User: The target is a GIY-YIG nuclease family protein from Kallipyga.

Target sequence: MLNEKKTYTTYILKCSDGTYYTGYARSLEDRIRLHQEGRGAKYTRSRRPVRLAASWPFSSRSTAMKLEAAIKKCSHKEKEVLVQKKPSPKQMEEDFLKNNKSCS

Starting minibinder sequence: QQQQQQEQLLERPGIMTPAARRYALRELDKIMKINNRAMRIARTDPAEARRLARIALRMIRRLMKRVPKRSPVRFLLKLLEEEDEEIAQ

Structure prediction before any mutation:
């Protein structure tokens, strides 16, 4: 039990039908394995194989959850830009999330 | 002159109509394709890359005037703008 430092990763998977799935996890590798096995989520189960398209690690669970929620509101085209340009975790937290709080 | 009222109102709302959102997403897609092409050829054909980047920049700046300051599309446009400004130099 040496992993006291916690990392929470927001991720986007590309599904076999070309759509995207957004989630967050403490162990990205384990979570992707579950998705490939059909045990990750109902959405991805019928859309396998899946592949990691983008990911953003954070030290804060709250940040990872907020980013997941914000990305889920994005259109397919907006996710496509995120997947292709892969802004840094700092850009996503400091710019993307903070500039998308007007909905509160 | 009292021209500032309309521009402020257009920049303040955080919500677009469905039609405005569809338009913005179509334009974002066009901009992304041009930006990707400019990035791909920046080393091998820098003159064409600069020309493409300047086209993308005009489209980006035009679209930024029509989208809310606090929106996903605004963030993505800023990201693309920075890349295209570097290519266009």
């Amino acid at each position: 039990m040496l992993n006291e430092k916690k990392t929470y990763t927001t991720y986007i998977l590309k599904c076999s039908d070309g759509t995207y799935y957004t989630g967050y996890a403490r162990s990205l590798e384990d979570r992707i394995r579950l998705h490939q096995e059909g045990r990750g989520a109902k959405y991805t189960r019928s859309r396998r194989p899946v592949r990691l398209a983008a990911s953003w690690p954070f030290s804060s669970r709250s940040t990872a959850m907020k980013l997941e929620a914000a990305i889920k509101k994005c259109s397919h085209k907006e996710k496509e830009v995120l997947v292709q340009k892969k802004p840094s975790p700092k850009q996503m937290e400091e710019d993307f999330l903070k500039n998308n709080k007007s909905c509160s | 002159q009292q021209q500032q009222q309309q521009e402020q109102l257009l920049e303040r709302p955080g919500i677009m109509t469905p039609a405005a959102r569809r338009y913005a997403l179509r334009e974002l897609d066009k901009i992304m394709k041009i930006n990707n092409r400019a990035m791909r050829i920046a080393r091998t054909d820098p003159a064409e890359a600069r020309r493409l980047a300047r086209i993308a920049l005009r489209m980006i700046r035009r679209l930024m005037k029509r989208v809310p300051k606090r929106s996903p599309v605004r963030f993505l446009l800023k990201l693309l703008e920075e890349e295209d400004e570097e290519i266009a130099q």

All structures and binding effects here are computed rather than measured, so they may be mistaken.

What does the binder edit G14I do?

Advisor: G14 sits in a binder loop and has no lasting contact with the target. The modelled interaction stays about the same. Isoleucine finds no steady partner either, which probably explains why the added hydrophobic bulk makes little difference. The starting design remains the parent sequence.

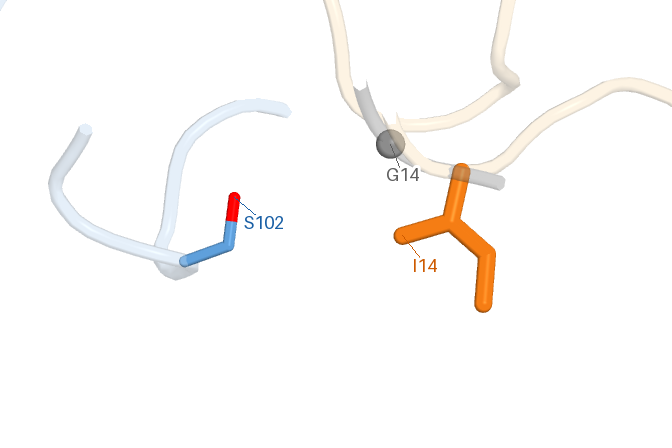
G14I is shown with target S102, with the old residue in gray, the new side chain in orange and the target residue in blue. Only one of the repeated predictions is pictured each time, with dashes for its possible hydrogen bonds; the discussion ignores those that don't recur across predictions.

User: What about R70K?

Advisor: R70, in a binder loop, rests against target N99 and S102. The edit leaves the modelled interaction essentially unchanged. Lysine keeps the positive charge and the contact with N99 but loses S102, suggesting that S102 contributes little here. The edit is not kept.

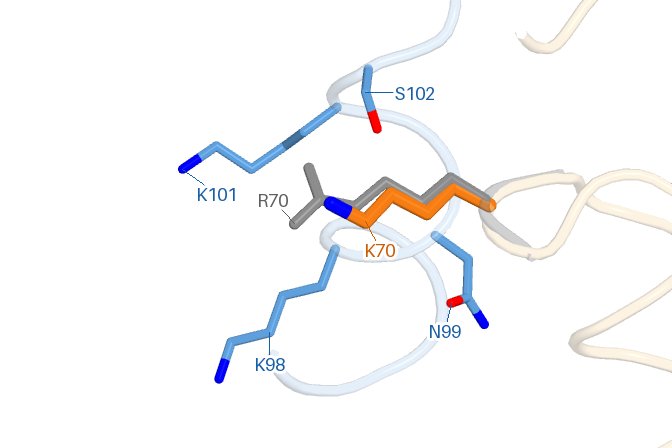
R70K is shown with target K98, N99, K101 and S102.

User: And R70L, at the same position?

Advisor: This removes the charge from the residue lying against target N99 and S102. There is no appreciable change in the modelled interaction. Leucine still touches N99, as lysine does, so a positive charge seems unnecessary at this site. The parent sequence retains R70.

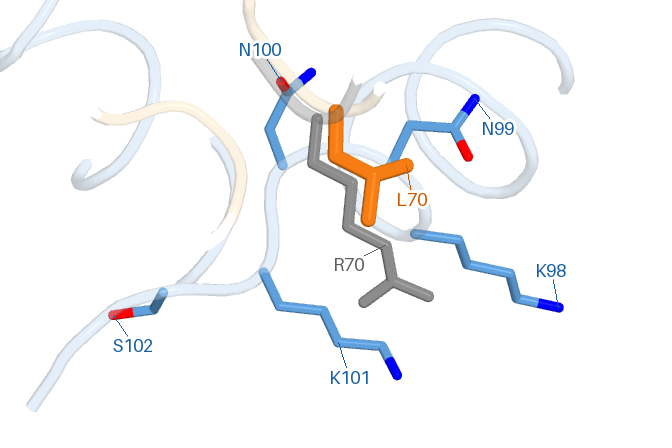
R70L appears alongside target residues K98 through S102.

User: How does V73M fare?

Advisor: V73, in binder helix 4, only grazes target E78. With methionine, the modelled interaction gets stronger. M73 also just brushes E78, while binder L28 gains a contact with target K77. A small shift in how the binder sits may be responsible, but the contacts at position 73 do not explain the gain. V73M joins the parent sequence.

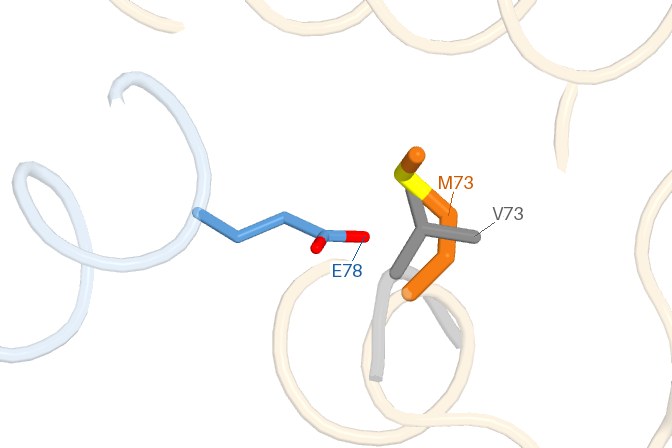
V73M is drawn with target E78.

User: What happens with E82Q?

Advisor: Binder E82, also in helix 4, makes no consistent contact with the target. This variant has a stronger modelled interaction than the parent sequence. Q82 has no steady partner either, though binder M32 now meets target K85. Removing a negative charge could help indirectly, but the cause is unclear. The parent sequence now carries V73M/E82Q.

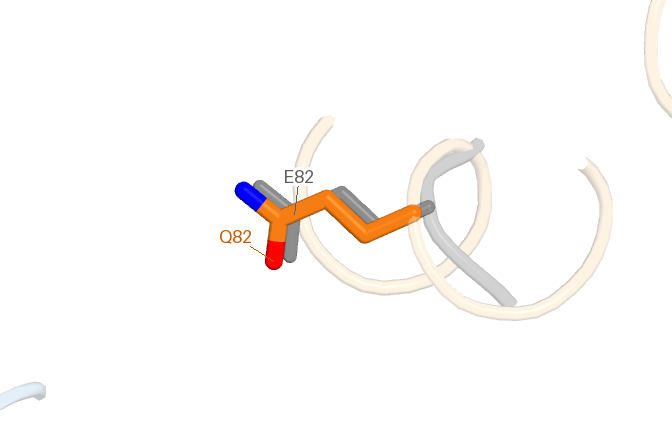
E82Q is shown with no target residue near enough to draw.

User: What does F75N do?

Advisor: The ring of F75, in binder helix 4, nestles among target P87, Q91, M92, D95 and F96. The modelled interaction gets much weaker. The variant cannot be placed reliably on the target, so its contacts are unknown. A small, polar asparagine probably cannot replace a broad ring against the nonpolar surfaces of P87, M92 and F96. F75 stays.

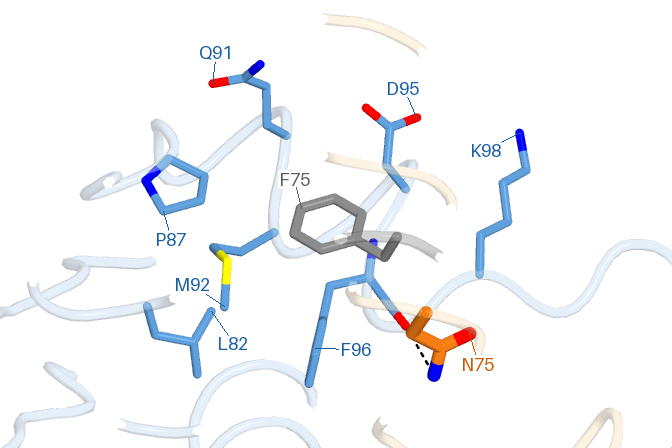
F75N is shown with target residues including P87, Q91, M92, D95 and F96.

User: How about G14M?

Advisor: The binder's loop glycine still has no regular partner on the target. With methionine there, the modelled interaction holds about level. Like isoleucine, it forms no lasting contact, so this position appears to lie outside the working interface. The parent sequence is unchanged.

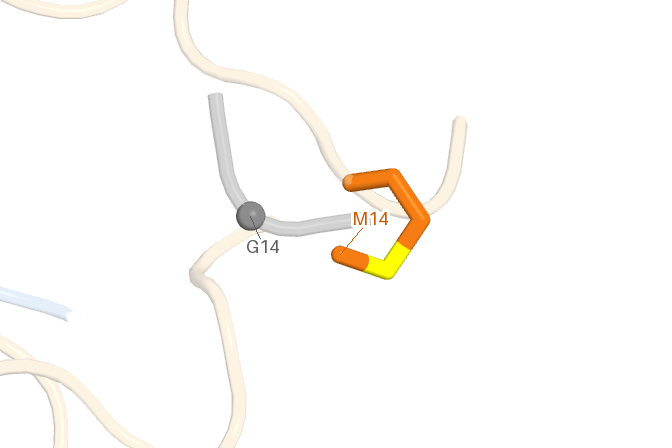
G14M is shown with the old binder overlaid on the new pose and no target residue close enough to draw.

User: What is the effect of P72Q?

Advisor: P72, at the start of binder helix 4, lies against target C74, F96 and N100. The edit weakens the modelled interaction. Glutamine keeps F96 and N100 but loses C74. Elsewhere, binder L28 and M73 settle against target E78, and binder M32 trades target K85 for E80. A polar amide may be a poor match for the nonpolar C74 and F96, and the new contacts apparently do not compensate. The edit is dropped.

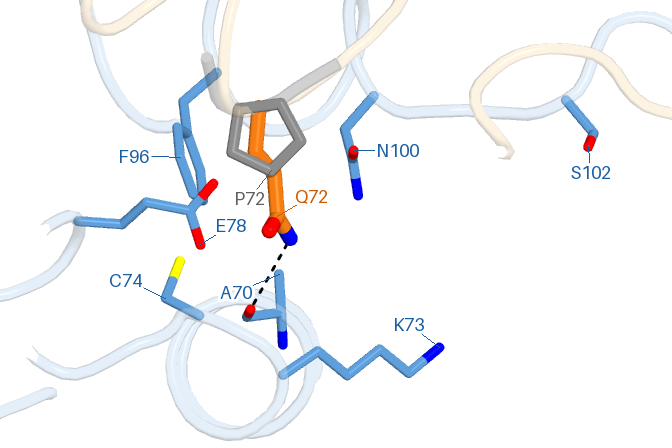
P72Q appears with target residues including C74, E78, F96 and N100.

User: And F75V?

Advisor: This replaces the binder ring that spans target P87, Q91, M92, D95 and F96. The result is a far weaker modelled interaction. Valine touches D95, F96 and N99, and binder L28 picks up target E78, but position 75 no longer reaches P87, Q91 or M92. Hydrophobic character alone thus seems insufficient without the ring's size and shape. The parent sequence keeps F75.

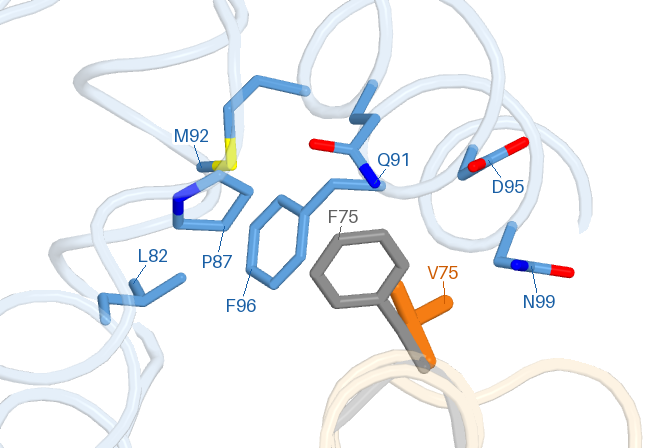
F75V is drawn with target L82, P87, Q91, M92, D95, F96 and N99.

User: What comes of L28V?

Advisor: L28, in binder helix 2, presses against target K77 and V81. The modelled interaction weakens sharply. Valine only skims V81 and loses K77, while binder M32 loses target K85. Valine is shorter than leucine and branches next to the backbone, so it probably cannot fill the same space, and it is also less favorable in a helix. L28 is retained.

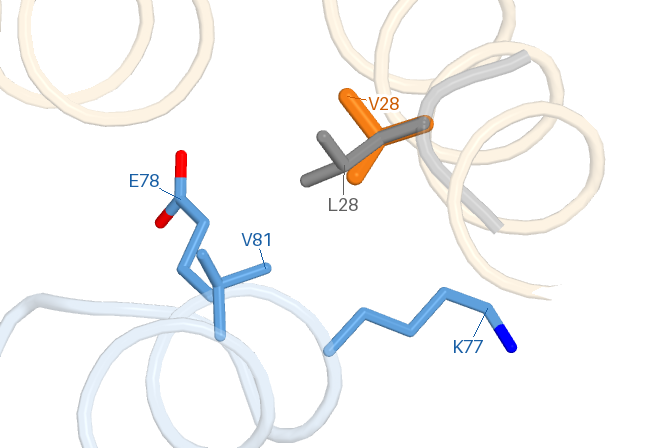
L28V is shown with target K77, E78 and V81.

User: How does L80Q compare with the parent sequence?

Advisor: L80, in binder helix 4, leans on target K85. The modelled interaction comes out weaker. Glutamine forms a hydrogen bond to K85, but binder M32 loses target Q84 and K85 and meets E80 instead. Lysine has a long nonpolar stem beneath its charged tip, and covering that stem may be worth more than a hydrogen bond that competes with water. The edit is not carried forward.

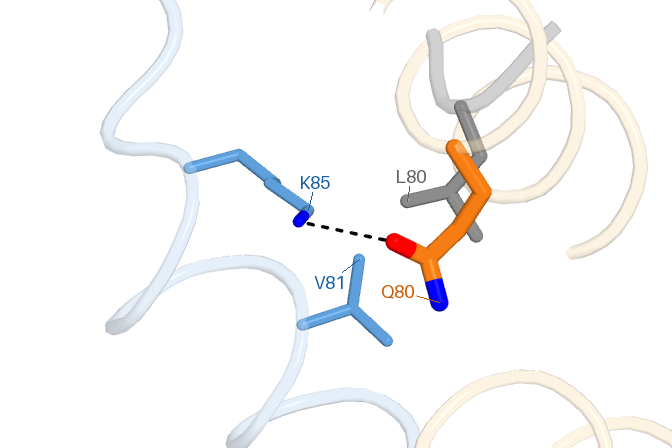
L80Q appears with target V81 and K85.

User: What about L76G?

Advisor: L76, in binder helix 4, fits against target E78, V81 and L82. Glycine makes the modelled interaction much weaker. No dependable bound arrangement emerges, so there are no new contacts to describe. Removing the side chain likely leaves a gap over V81 and L82, and glycine's flexibility may also loosen the helix. L76 stays.

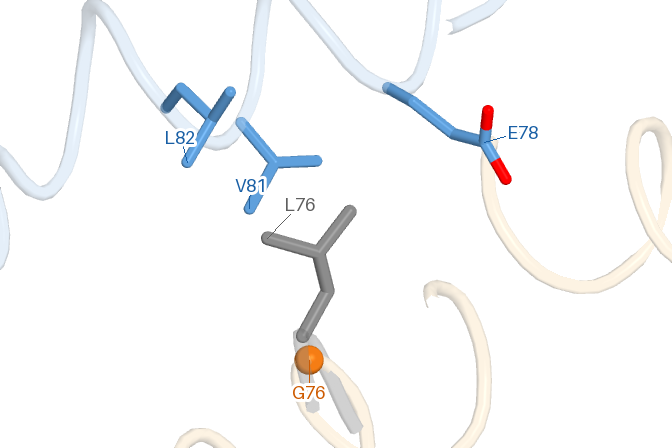
The L76G variant is superimposed on the earlier design's pose, with target E78, V81 and L82.

User: What does P72D do?

Advisor: Here aspartate replaces the binder proline touching target C74, F96 and N100. The modelled interaction becomes far weaker. D72 still contacts C74 and F96, but its negative charge sits close to that of target E78. Repulsion, added to the cost of placing a charge against nonpolar residues, could explain why the loss is larger than with glutamine. The edit is set aside.

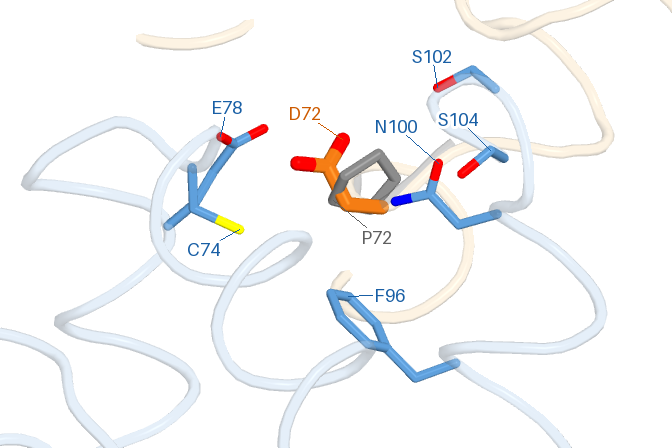
P72D is shown with target residues including C74, E78, F96 and N100.

User: And M39G?

Advisor: M39, in binder helix 2, makes only glancing contact with target K85. The strength of the modelled interaction is much as before. Glycine has no steady target contact, and binder E83 stops packing against K85. Both contacts seem marginal enough to give up at little cost. The parent sequence keeps M39.

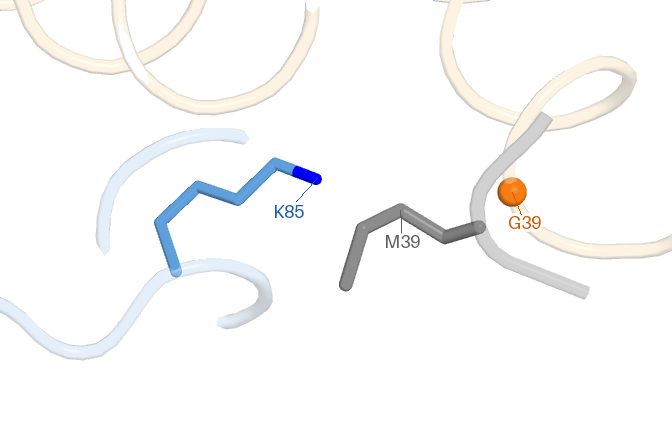
M39G is drawn with target K85.

User: How does P72M fare?

Advisor: The edit again replaces the binder proline beside target C74, F96 and N100. The modelled interaction gets stronger. Methionine keeps C74 and F96, gives up N100 and reaches target L82, although binder E83 loses its packing against target K85. A flexible, nonpolar side chain probably suits this hydrophobic patch, which would also account for the results with polar glutamine and charged aspartate. The parent sequence becomes P72M/V73M/E82Q.

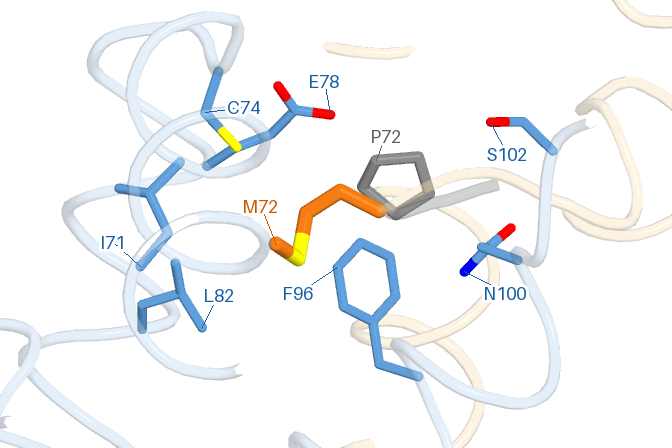
P72M appears with target residues including C74, E78, L82, F96 and N100.

User: What happens with L80W?

Advisor: Binder L80 lies along target K85. With tryptophan, the modelled interaction gets weaker. W80 touches both K85 and target V81, but binder M32 loses its contacts with target V81, Q84 and K85. The bulky ring may crowd M32 away. Glutamine at this position also disturbs M32, so leucine seems to cover K85 while letting its neighbor pack. L80 is kept.

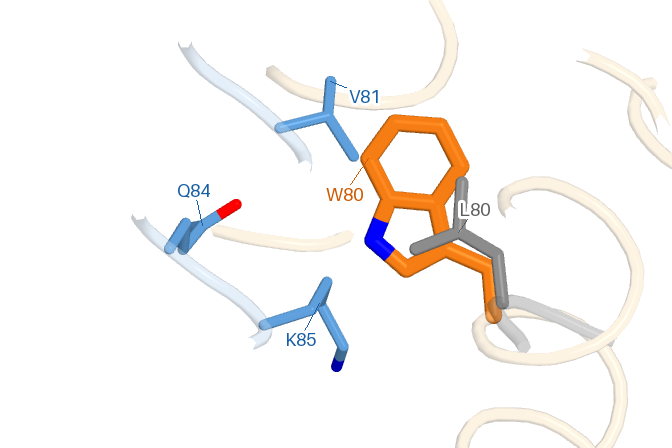
L80W is shown with target V81, Q84 and K85.

User: What is the effect of F75E?

Advisor: Glutamate replaces the binder ring seated among target P87, Q91, M92, D95 and F96. A large weakening of the modelled interaction follows. The binding geometry is too uncertain to assign contacts. As with asparagine and valine, loss of the ring is the likely cause, and a negative charge near D95 could add to the penalty. F75 remains.

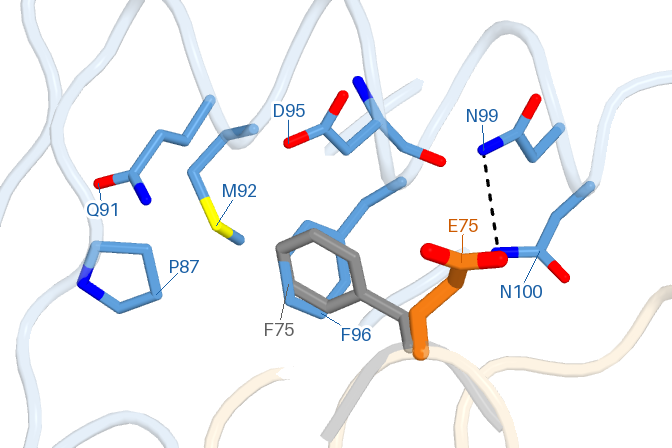
F75E is drawn with target residues including P87, Q91, M92, D95 and F96.

User: How about L28M?

Advisor: In the current parent sequence, binder L28 rests on target V81. The modelled interaction is weaker with methionine, which makes only faint contact with V81. Since valine also loses close contact there, the site seems to favor leucine's particular combination of length and branching. The edit is not kept.

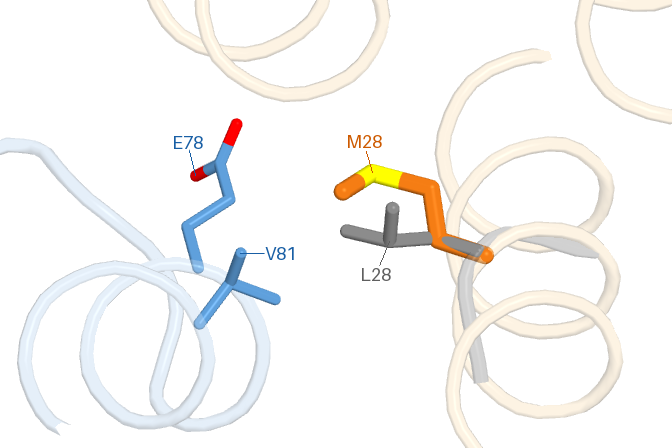
L28M appears with target E78 and V81.

User: Which design is best overall?

Advisor: It is the P72M/V73M/E82Q variant. Its modelled interaction is much stronger than that of the starting design, and its interface is predicted with confidence.

Final sequence: QQQQQQEQLLERPGIMTPAARRYALRELDKIMKINNRAMRIARTDPAEARRLARIALRMIRRLMKRVPKRSMMRFLLKLLEQEDEEIAQ

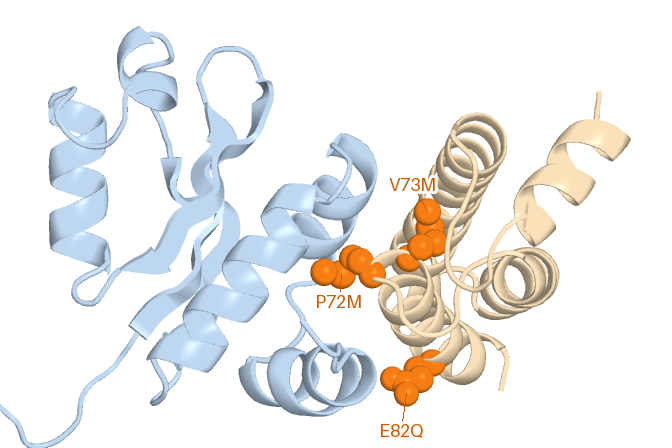
The whole final complex is shown with the target in pale blue, the binder in pale orange and the side chains that differ from the start as orange spheres.

User: What does this target want from a binder?

Advisor: The predictions favor closely fitting nonpolar side chains on binder helices 2 and 4. Position 75 does best with phenylalanine, spread over target P87, M92 and F96. Leucines are favored at 76 against target V81 and L82, at 28 against V81, and at 80 along K85. Position 72 prefers methionine, which reaches target C74, L82 and F96. Binder M73 and Q82 are favored too, though their own contacts do not show why.

Around this core, the final model has salt bridges from binder R21, D29 and E83 to target E78, K77 and K85, respectively, and binder M32 lies across target V81, Q84 and K85. No variant edits those binder positions, so their importance is untested. Binder positions 14, 39 and 70 tolerate the edits tried, without benefit.

The predictions argue against shrinking the side chains at binder positions 28, 75 or 76, putting polar groups at 72, 75 or 80, and especially placing a negative charge at 72 or 75. Even among nonpolar residues, shape appears to matter, as leucine is favored over both methionine at 28 and tryptophan at 80.